The target is a DUF2513 domain-containing protein from Hyphomicrobiales.

Target sequence: MDMKLELDLLRELLLYVEEKADRPVSALEDITIEGWTREQIAYHVIIAAEDGLIKAIIDDVPDTEDPDIVNVAYIVNRLTGRGHEMLGVIRAPKHWRWIKAQSSKVGVATVGALFKLGQDYVKMELGLG

Starting nanobody (VHH), numbered sequentially along its chain: DVQLVESGGGLVQPGGSLRLSCAASGFTFSDYPMGWFRQAPGKEREFIGAINWDGSTTFYAVSVKGRFTISRDNSKNTLYLQMNSLRPEDTAVYYCAALGNGRPRDEKYYNYWGQGTLVTVSS

Here is the predicted structure of the unmutated complex.
């Protein structure tokens, strides 16, 4: 219940999917990213899929030993066009450092807010008002 | 135009078998996970099973697991449902559908639906 959007994990997840989905038809399961739990990663797969950043199948299955516990399984295909657009504004380390600094001031809690902030940085860097 | 057209429905005796087909057109079939649903008269539409975009992983409702098999042929843009050991409670209109993004067991995540084909299991 206390899972939250971790901006670093979302970025790492999108980068992971971009790197590992080197074919139009991929099936990524049991994703591991150093420093993050399986539960955190699954939560971010759900967020990324719901916000249209990745194509994925998400399955809630009852635990085999305790039917009141629901486990999340996923199969990730690839980034969507929106996923590539997101990476376009958050990929570069300089951009990311600025974005994180701003997001901590305003409390970014959604994928949409993150994307907007990334777009604002790009506009500032290019001098587009 | 997106179209999903089911075929192969009919009357079959209990214990029998039936193979349904779903012909897809108007979209890139191999980009979509696909699912089968059914609806008996007076009941809510029920998830039967699903298959991912390349056919490597399948999902089944508990009520049909072991009796039904989902497959797909992306070169023919066709989804299949092999139904074995049929029971009277399998009587329903069967629908194929294309999963958008998310949860295969929840019909609200399916973007495209077929018109359905009737399967009747009766002696």
């Amino acid at each position: 219940m206390d899972m939250k959007l971790e901006l670093d994990l979302l970025r790492e997840l999108l980068l992971y999917v971009e790197e590992k989905a080197d074919r139009p038809v991929s099936a990524l399961e049991d994703i591991t990213i150093e420093g993050w739990t399986r539960e955190q990663i699954a939560y971010h797969v759900i967020i990324a899929a719901e916000d249209g950043l990745i194509k994925a199948i998400i399955d809630d299955v009852p635990d085999t030993e305790d039917p009141d516990i629901v486990n999340v399984a996923y199969i990730v295909n690839r980034l969507t066009g929106r996923g590539h657009e997101m990476l376009g504004v958050i990929r570069a380390p300089k951009h990311w450092r600025w974005i994180k600094a701003q997001s901590s001031k305003v409390g970014v809690a959604t994928v949409g807010a993150l994307f907007k902030l990334g777009q604002d940085y790009v506009k500032m860097e290019l001098g587009l008002g | 135009d997106v179209q999903l057209v089911e075929s192969g429905g009919g009357l079959v005796q209990p214990g029998g078998s039936l193979r349904l087909s779903c012909a897809a057109s108007g979209f890139t079939f191999s980009d979509y996970p696909m699912g089968w649903f059914r609806q008996a008269p007076g009941k809510e539409r029920e998830f039967i099973g699903a298959i991912n975009w390349d056919g490597s992983t399948t999902f089944y409702a508990v009520s049909v697991k072991g009796r039904f098999t989902i497959s797909r042929d992306n070169s023919k843009n066709t989804l299949y449902l092999q139904m074995n050991s049929l029971r009277p409670e399998d009587t329903a209109v069967y629908y194929c559908a294309a999963l958008g993004n998310g949860r295969p067991r929840d019909e609200k995540y399916y973007n495209y639906w077929g018109q359905g084909t009737l399967v009747t299991v009766s002696s």

All structures and binding effects described here are computed predictions, not measurements.

## Trial 1: Pro104Val

In the starting design, our first reference, Pro104 sits in the binder's CDR3 loop and rests against target Ile57. With valine there, the design comes out ahead in the prediction and becomes the reference.

Val104 touches target Ile57 and Asp59 and forms a backbone hydrogen bond with target Ile58. Binder Leu99 also gains contact with target Ile57, and binder Arg105 with target Val61. Proline lacks a backbone NH, so valine probably helps by letting the loop pair more fully with the target's strand.

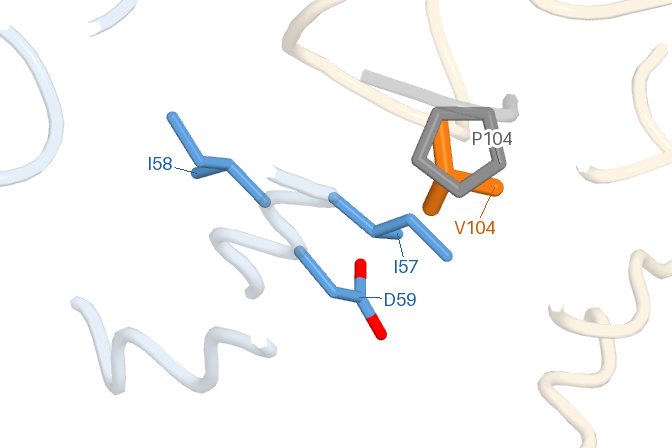
Pro104Val, with the old side chain in gray, the new one in orange and target Ile57, Ile58 and Asp59 in blue. Here and below, any dashes link polar atoms that lie close in one sampled model; the description keeps to bonds found in a majority of the models.

## Trial 2: Pro33Asn + Glu107Arg

Pro33 in CDR1 touches target Ile57, while Glu107 in CDR3 has no steady partner. The pair of replacements ranks worse and is dropped.

Asn33 still meets target Ile57, and Arg107 finds no lasting contact. A polar amide may suit that hydrophobic neighbor less well than a proline ring, although the charge reversal could also contribute.

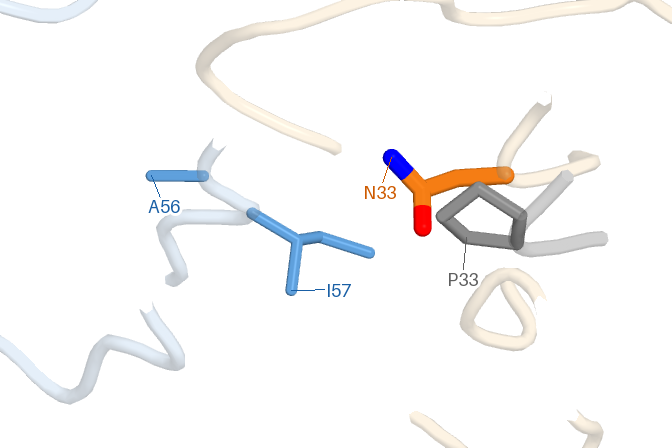
Pro33Asn beside target Ala56 and Ile57.

## Trial 3: Asp31Glu + Asn101Arg + Tyr109Leu

The backbone of Asp31 in CDR1 hydrogen-bonds to target Lys55. In CDR3, Asn101 bonds to the backbone of target Ala49, Ile54 and Ala56, and Tyr109 grazes target Glu50. This variant falls far behind in the prediction, so the reference stays.

The binder can no longer be placed reliably on the target. Arginine may be too long to reproduce the bonds of Asn101, but the trial does not separate the three replacements.

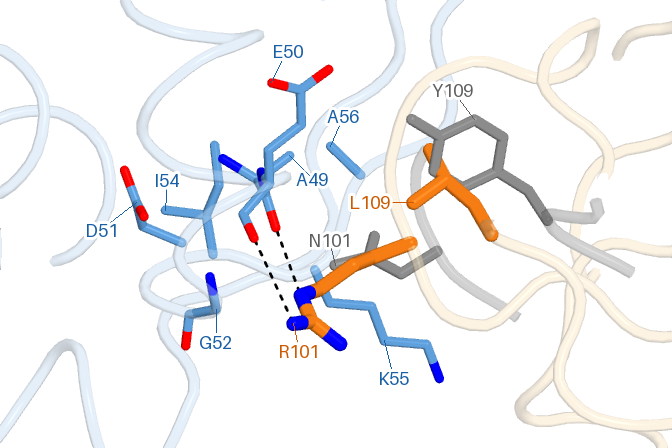
Asn101Arg and Tyr109Leu near target Ala49, Glu50, Ile54, Lys55 and Ala56.

## Trial 4: Pro33Asn + Thr57Ile

Binder Pro33 lies against target Ile57, and binder Thr57, in CDR2, against target Ile75. Replacing both gives a design that ranks far worse and is discarded.

No dependable binding position emerges, so contacts cannot explain the loss. The drop exceeds that of trial 2, which shares Pro33Asn, hinting that Thr57Ile carries its own cost.

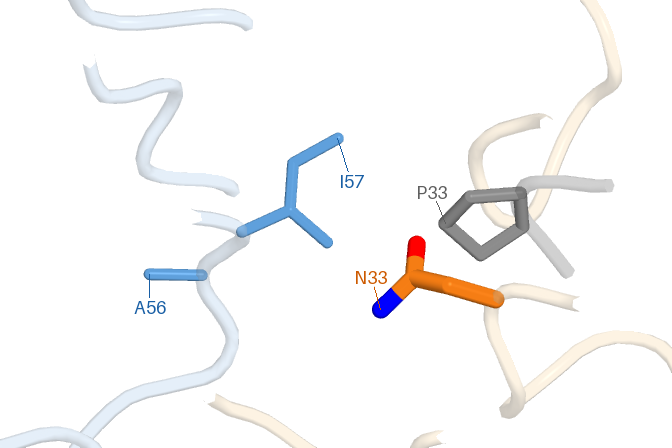
Pro33Asn with target Ala56 and Ile57.

## Trial 5: Gly100Asp + Arg103Phe + Val104Ile

All three positions lie in CDR3. Gly100 has no steady contact, Arg103 forms salt bridges with target Glu50 and Asp60, and Val104 lies along target Ile57 to Asp59. The combination ranks better, and all three replacements enter the reference.

Asp100 gains a salt bridge and a backbone hydrogen bond to target Lys55, which loses its bond to binder Asp31. Phe103 gives up the salt bridges and lies against target Ile46, Ile58 and Asp60. Ile104 keeps its backbone bond and adds packing against target Ile58. The new charge pair and broader hydrophobic contact plausibly outweigh the losses, though no single replacement can be credited.

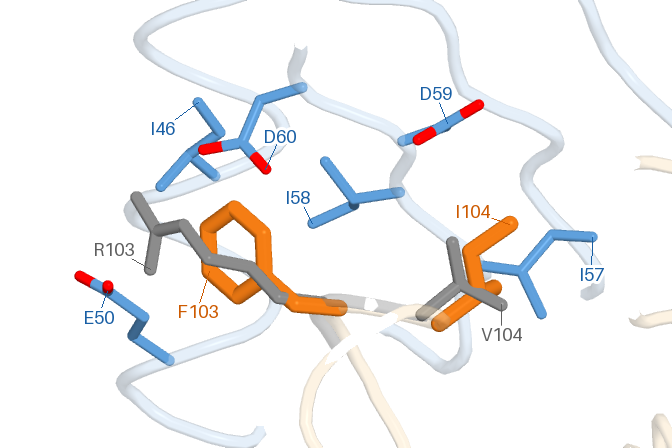
Arg103Phe and Val104Ile among target Ile46, Glu50 and Ile57 to Asp60.

## Trial 6: Pro33Asn + Thr57Ile + Phe103Arg

Binder Pro33 touches target Ile57, binder Thr57 touches target Ile75, and binder Phe103 covers target Ile46, Ile58 and Asp60. The prediction puts this variant far behind, and the reference holds.

Binder positions 33 and 57 keep their partners. Arg103 recovers the salt bridges with target Glu50 and Asp60 but leaves Ile46, and binder Trp53, Leu99 and Ile104 each lose contact with a target isoleucine. The restored charge pairs apparently cannot offset the thinner hydrophobic packing.

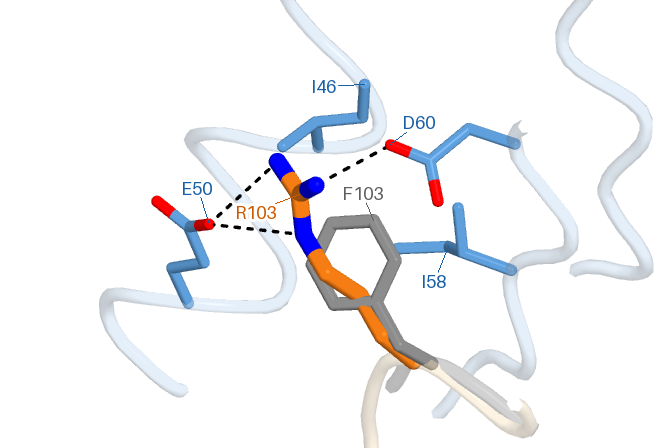
Phe103Arg facing target Ile46, Glu50, Ile58 and Asp60.

## Trial 7: Phe103Trp

Here Phe103, which contacts target Ile46, Ile58 and Asp60, is replaced alone. The result is about level with the reference, so phenylalanine stays.

Trp103 keeps those contacts, reaches target Asp59 and hydrogen-bonds to target Glu50. However, binder Leu99 and Ile104 lose some packing, which may cancel the gains. The site seems to accept either aromatic ring.

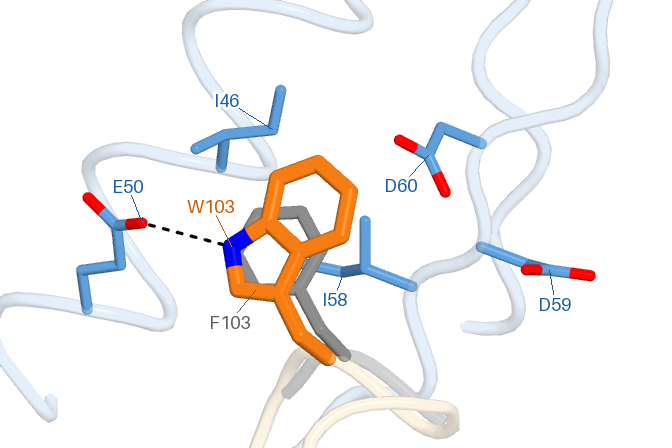
Phe103Trp with target Ile46, Glu50 and Ile58 to Asp60.

## Trial 8: Asn101Tyr

Binder Asn101 hydrogen-bonds to the backbone of target Ala49, Ile54 and Ala56 and leans on target Lys55. The tyrosine variant ranks worse and is not kept.

Tyr101 rests against target Ala49 and Glu50 without those hydrogen bonds. Because this replacement comes alone, it is direct evidence that the position matters. Asparagine's compact amide can both donate and accept hydrogen bonds, and probably fits these backbone groups as a bulky ring cannot.

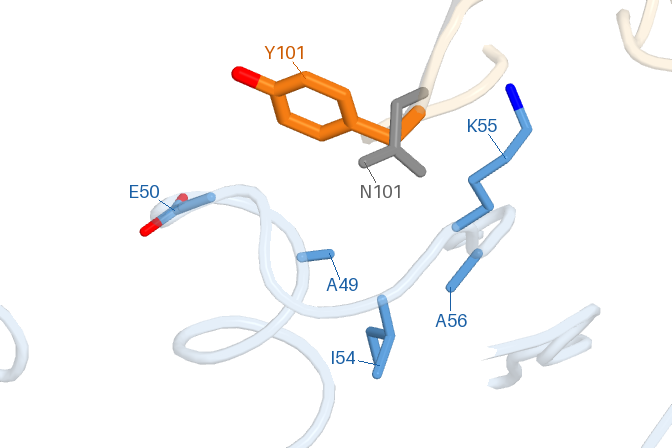
Asn101Tyr beside target Ala49, Glu50 and Ile54 to Ala56.

## Trial 9: Asn101His + Ile104Val + Arg105Met

In CDR3, Asn101 bonds to the target backbone, Ile104 lies along target Ile57 to Asp59, and Arg105 forms a salt bridge with target Asp59 while touching target Val61. The variant comes out far behind in the prediction and is set aside.

Its placement is too uncertain for contacts to be read. Histidine changes the hydrogen-bonding geometry and methionine cannot form a salt bridge, so either could contribute.

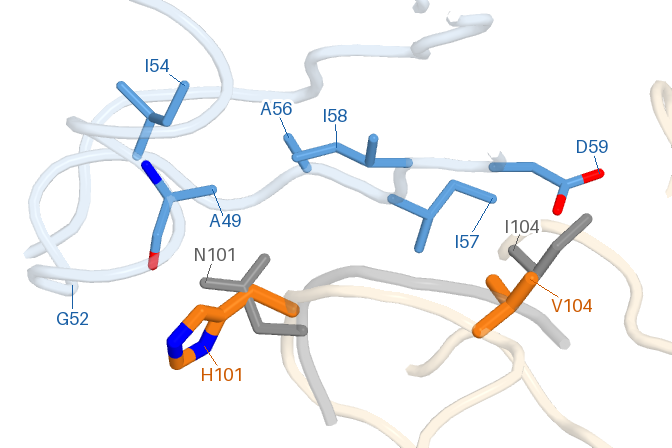
Asn101His and Ile104Val near target Ala49, Ile54 and Ala56 to Asp59.

## Trial 10: Trp53Tyr

Trp53 in CDR2 hydrogen-bonds to the backbone of target Ser26 and lies across target Ile75, Val76 and Asn77. With tyrosine the design ranks about the same, and the reference keeps tryptophan.

Tyr53 preserves the bond to target Ser26 and the contact with Asn77, exchanging target Ile75 and Val76 for Val25. An aromatic ring bearing a hydrogen-bond donor appears sufficient here.

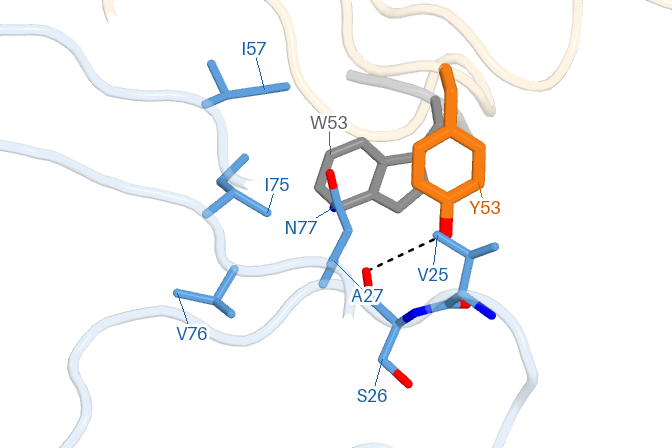
Trp53Tyr among target Val25, Ser26 and Ile75 to Asn77.

## Trial 11: Asp100Pro + Phe103Asn + Ile104Val

Binder Asp100 pairs with target Lys55, while binder Phe103 and Ile104 together cover target Ile46 and Ile57 to Asp60. These replacements leave the design behind in the prediction, and none is carried forward.

Pro100 only brushes target Lys55. Asn103 hydrogen-bonds to target Asp60 but loses the isoleucine contacts, and Val104 keeps its backbone bond to target Ile58 without packing against it. Much of what trial 5 adds is removed, which likely explains the decline.

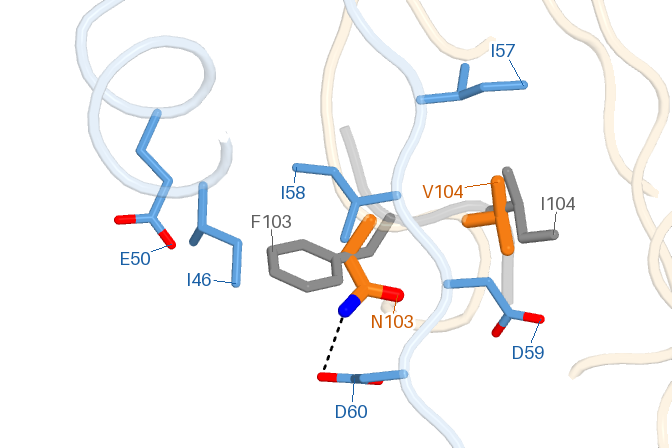
Phe103Asn and Ile104Val with target Ile46, Glu50 and Ile57 to Asp60.

## Trial 12: Ile104Tyr

Binder Ile104 touches target Ile57, Ile58 and Asp59 and shares a backbone hydrogen bond with Ile58. Tyrosine ranks worse, so isoleucine remains.

Tyr104 retains all of this and adds a hydrogen bond to target Asp59. Elsewhere, though, binder Asp100 loses its salt bridge to target Lys55, and binder Phe59 loses contact with target Asp59. The larger ring may displace its neighbors, so a local gain can come with an overall loss.

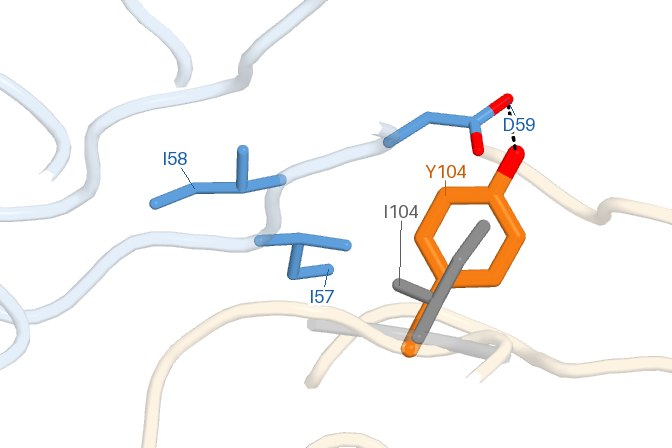
Ile104Tyr against target Ile57, Ile58 and Asp59.

## Trial 13: Asn101Asp + Phe103Tyr + Arg105Met

On the binder, Asn101 bonds to the target backbone, Phe103 covers target Ile46, Ile58 and Asp60, and Arg105 pairs with target Asp59. The variant ranks far worse, leaving the reference unchanged.

The prediction yields no trustworthy arrangement of the complex. Aspartate resembles asparagine in shape, but its charged side chain cannot donate hydrogen bonds to backbone carbonyls. That is one plausible cause, entangled with the other two replacements.

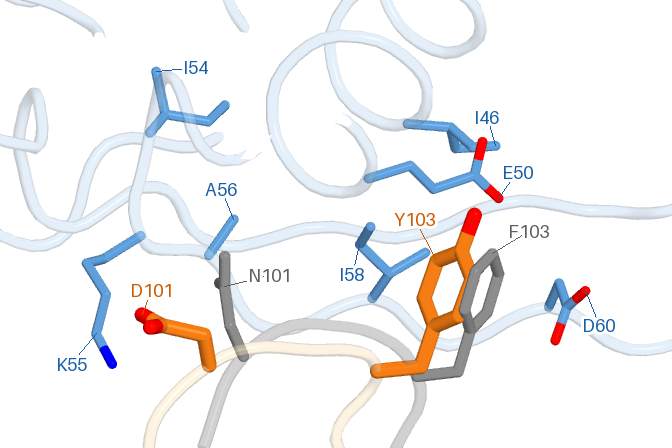
Asn101Asp and Phe103Tyr, laid onto the reference's pose, with target Ile46, Glu50, Ile54 to Ala56, Ile58 and Asp60.

## Trial 14: Leu99Pro

Leu99, near the start of CDR3, rests on target Ile57. Proline puts the design far behind in the prediction and is rejected.

Pro99 makes no steady target contact, and binder Ile104 stops packing against target Ile58. These losses seem small for so large a drop, so proline's constrained backbone may also distort the loop.

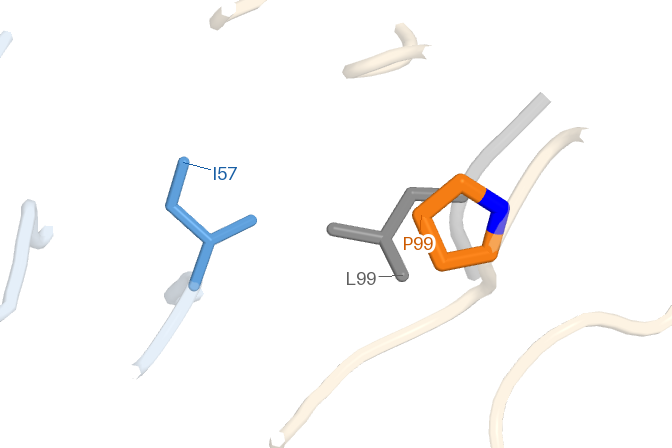
Leu99Pro next to target Ile57.

## Trial 15: Asn101Met + Ile104Asn

Binder Asn101 bonds to the backbone of target Ala49, Ile54 and Ala56, and binder Ile104 lies along target Ile57 to Asp59. The pair ranks worse, and the reference stands.

Met101 touches target Lys55 but makes none of those bonds. Asn104 keeps its backbone bond to target Ile58 while losing the packing there. Both may be mismatches, with a nonpolar side chain at a hydrogen-bonding site and a polar one beside isoleucines.

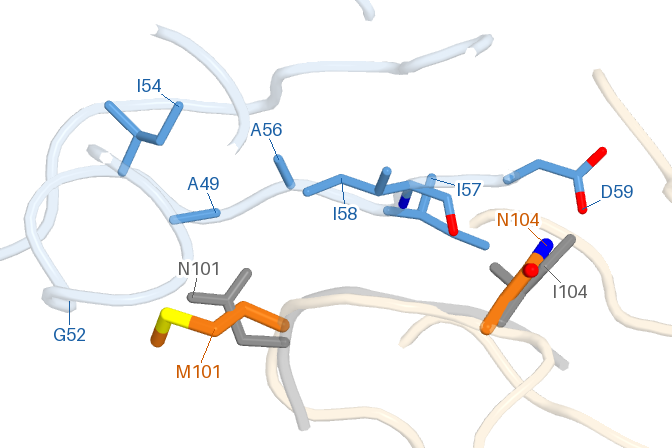
Asn101Met and Ile104Asn near target Ala49, Ile54 and Ala56 to Asp59.

## Trial 16: Leu99Phe + Tyr109Asn

In CDR3, Leu99 touches target Ile57, while Tyr109 has no steady partner. This design comes out ahead in the prediction and becomes the reference, with both replacements.

Phe99 stays on target Ile57, which binder Trp53 now also touches, and Asn109 makes no lasting contact. Binder Asp100 loses its backbone bond to target Lys55, and binder Ile104 and Arg105 lose some packing. The contacts do not clearly explain the gain. Phenylalanine may cover target Ile57 better, or Asn109 may influence the loop's shape.

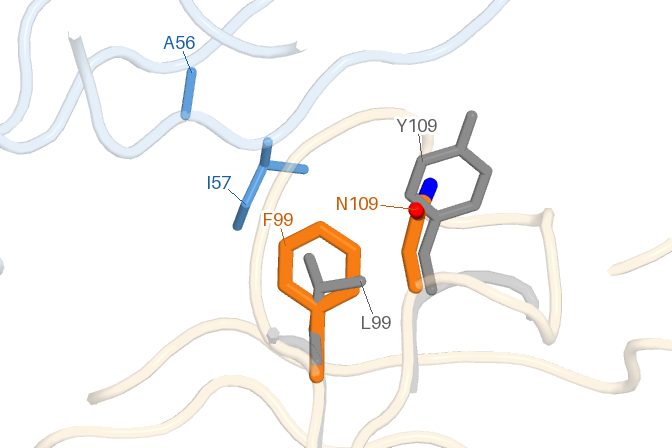
Leu99Phe and Tyr109Asn with target Ala56 and Ile57.

## Trial 17: Phe99Asn + Gly102Pro + Phe103Asn

Binder Phe99 touches target Ile57, and binder Phe103 covers target Ile46, Ile58 and Asp60. Between them, Gly102 forms backbone hydrogen bonds with target Ala56 and Ile58. The variant ranks far worse and is dropped.

No reliable docking is found. Proline removes a backbone NH and restricts the loop, while the asparagines remove two hydrophobic rings. Any of these could undermine the interface.

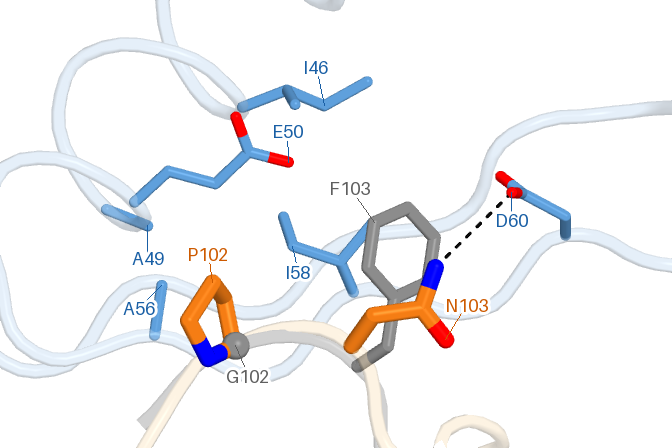
Gly102Pro and Phe103Asn among target Ile46, Ala56, Ile58 and Asp60.

## Trial 18: Asp54Tyr

Asp54 in CDR2 has no steady target contact in the reference. Tyrosine leaves the ranking essentially unchanged and is not adopted.

Tyr54 reaches target Val25, but this contact, probably at the rim of the interface, seems to add little.

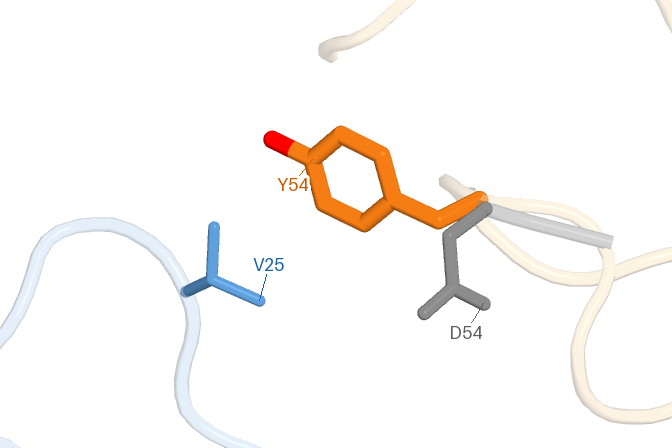
Asp54Tyr beside target Val25.

## The resulting design

The best design overall is the reference from trial 16, which ranks far better than the start and has a confidently predicted interface. It differs from the start by Leu99Phe + Gly100Asp + Arg103Phe + Pro104Ile + Tyr109Asn, all in CDR3.

Final sequence: DVQLVESGGGLVQPGGSLRLSCAASGFTFSDYPMGWFRQAPGKEREFIGAINWDGSTTFYAVSVKGRFTISRDNSKNTLYLQMNSLRPEDTAVYYCAAFDNGFIRDEKNYNYWGQGTLVTVSS

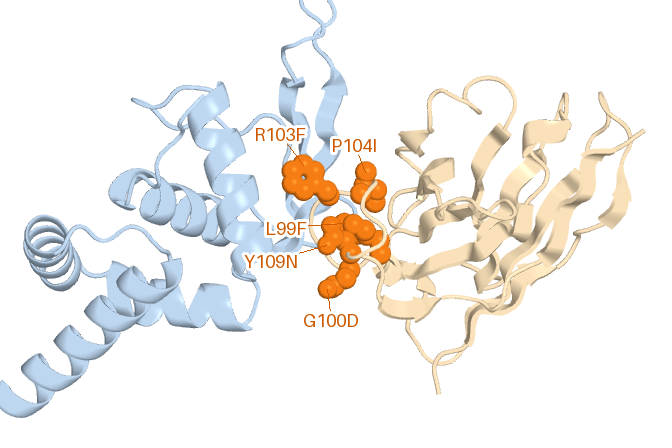
The final complex, with the target in pale blue, the binder in pale orange and the side chains that differ from the start as orange spheres.

## What the target wants

The predictions favor a CDR3 that pairs with the target strand running from Ile54 to Asp60. Binder Gly102 and Ile104 supply the backbone hydrogen bonds, and Asn101 bonds to the backbone of target Ala49, Ile54 and Ala56. Every variant lacking Asn101 ranks worse, although only tyrosine is tested alone.

Around these bonds, the predictions favor hydrophobic cover for target Ile46, Ile57 and Ile58. On the binder, this means phenylalanine or leucine at 99, phenylalanine or tryptophan at 103, and a branched isoleucine or valine at 104. Opposite charges flank this core, with binder Asp100 meeting target Lys55 and binder Arg105 meeting target Asp59, though neither is tested in isolation. Outside CDR3, binder Pro33, Thr57 and Phe59 contribute contacts with target Ile57 and Ile75, and position 53 accepts tryptophan or tyrosine.

The predictions argue against proline at binder positions 99 and 104 and tyrosine at 101 or 104. With less certainty, because the replacements come in groups, they also disfavor proline at 100 or 102, isoleucine at 57, methionine at 105, and asparagine at the hydrophobic contact positions 33, 99, 103 and 104.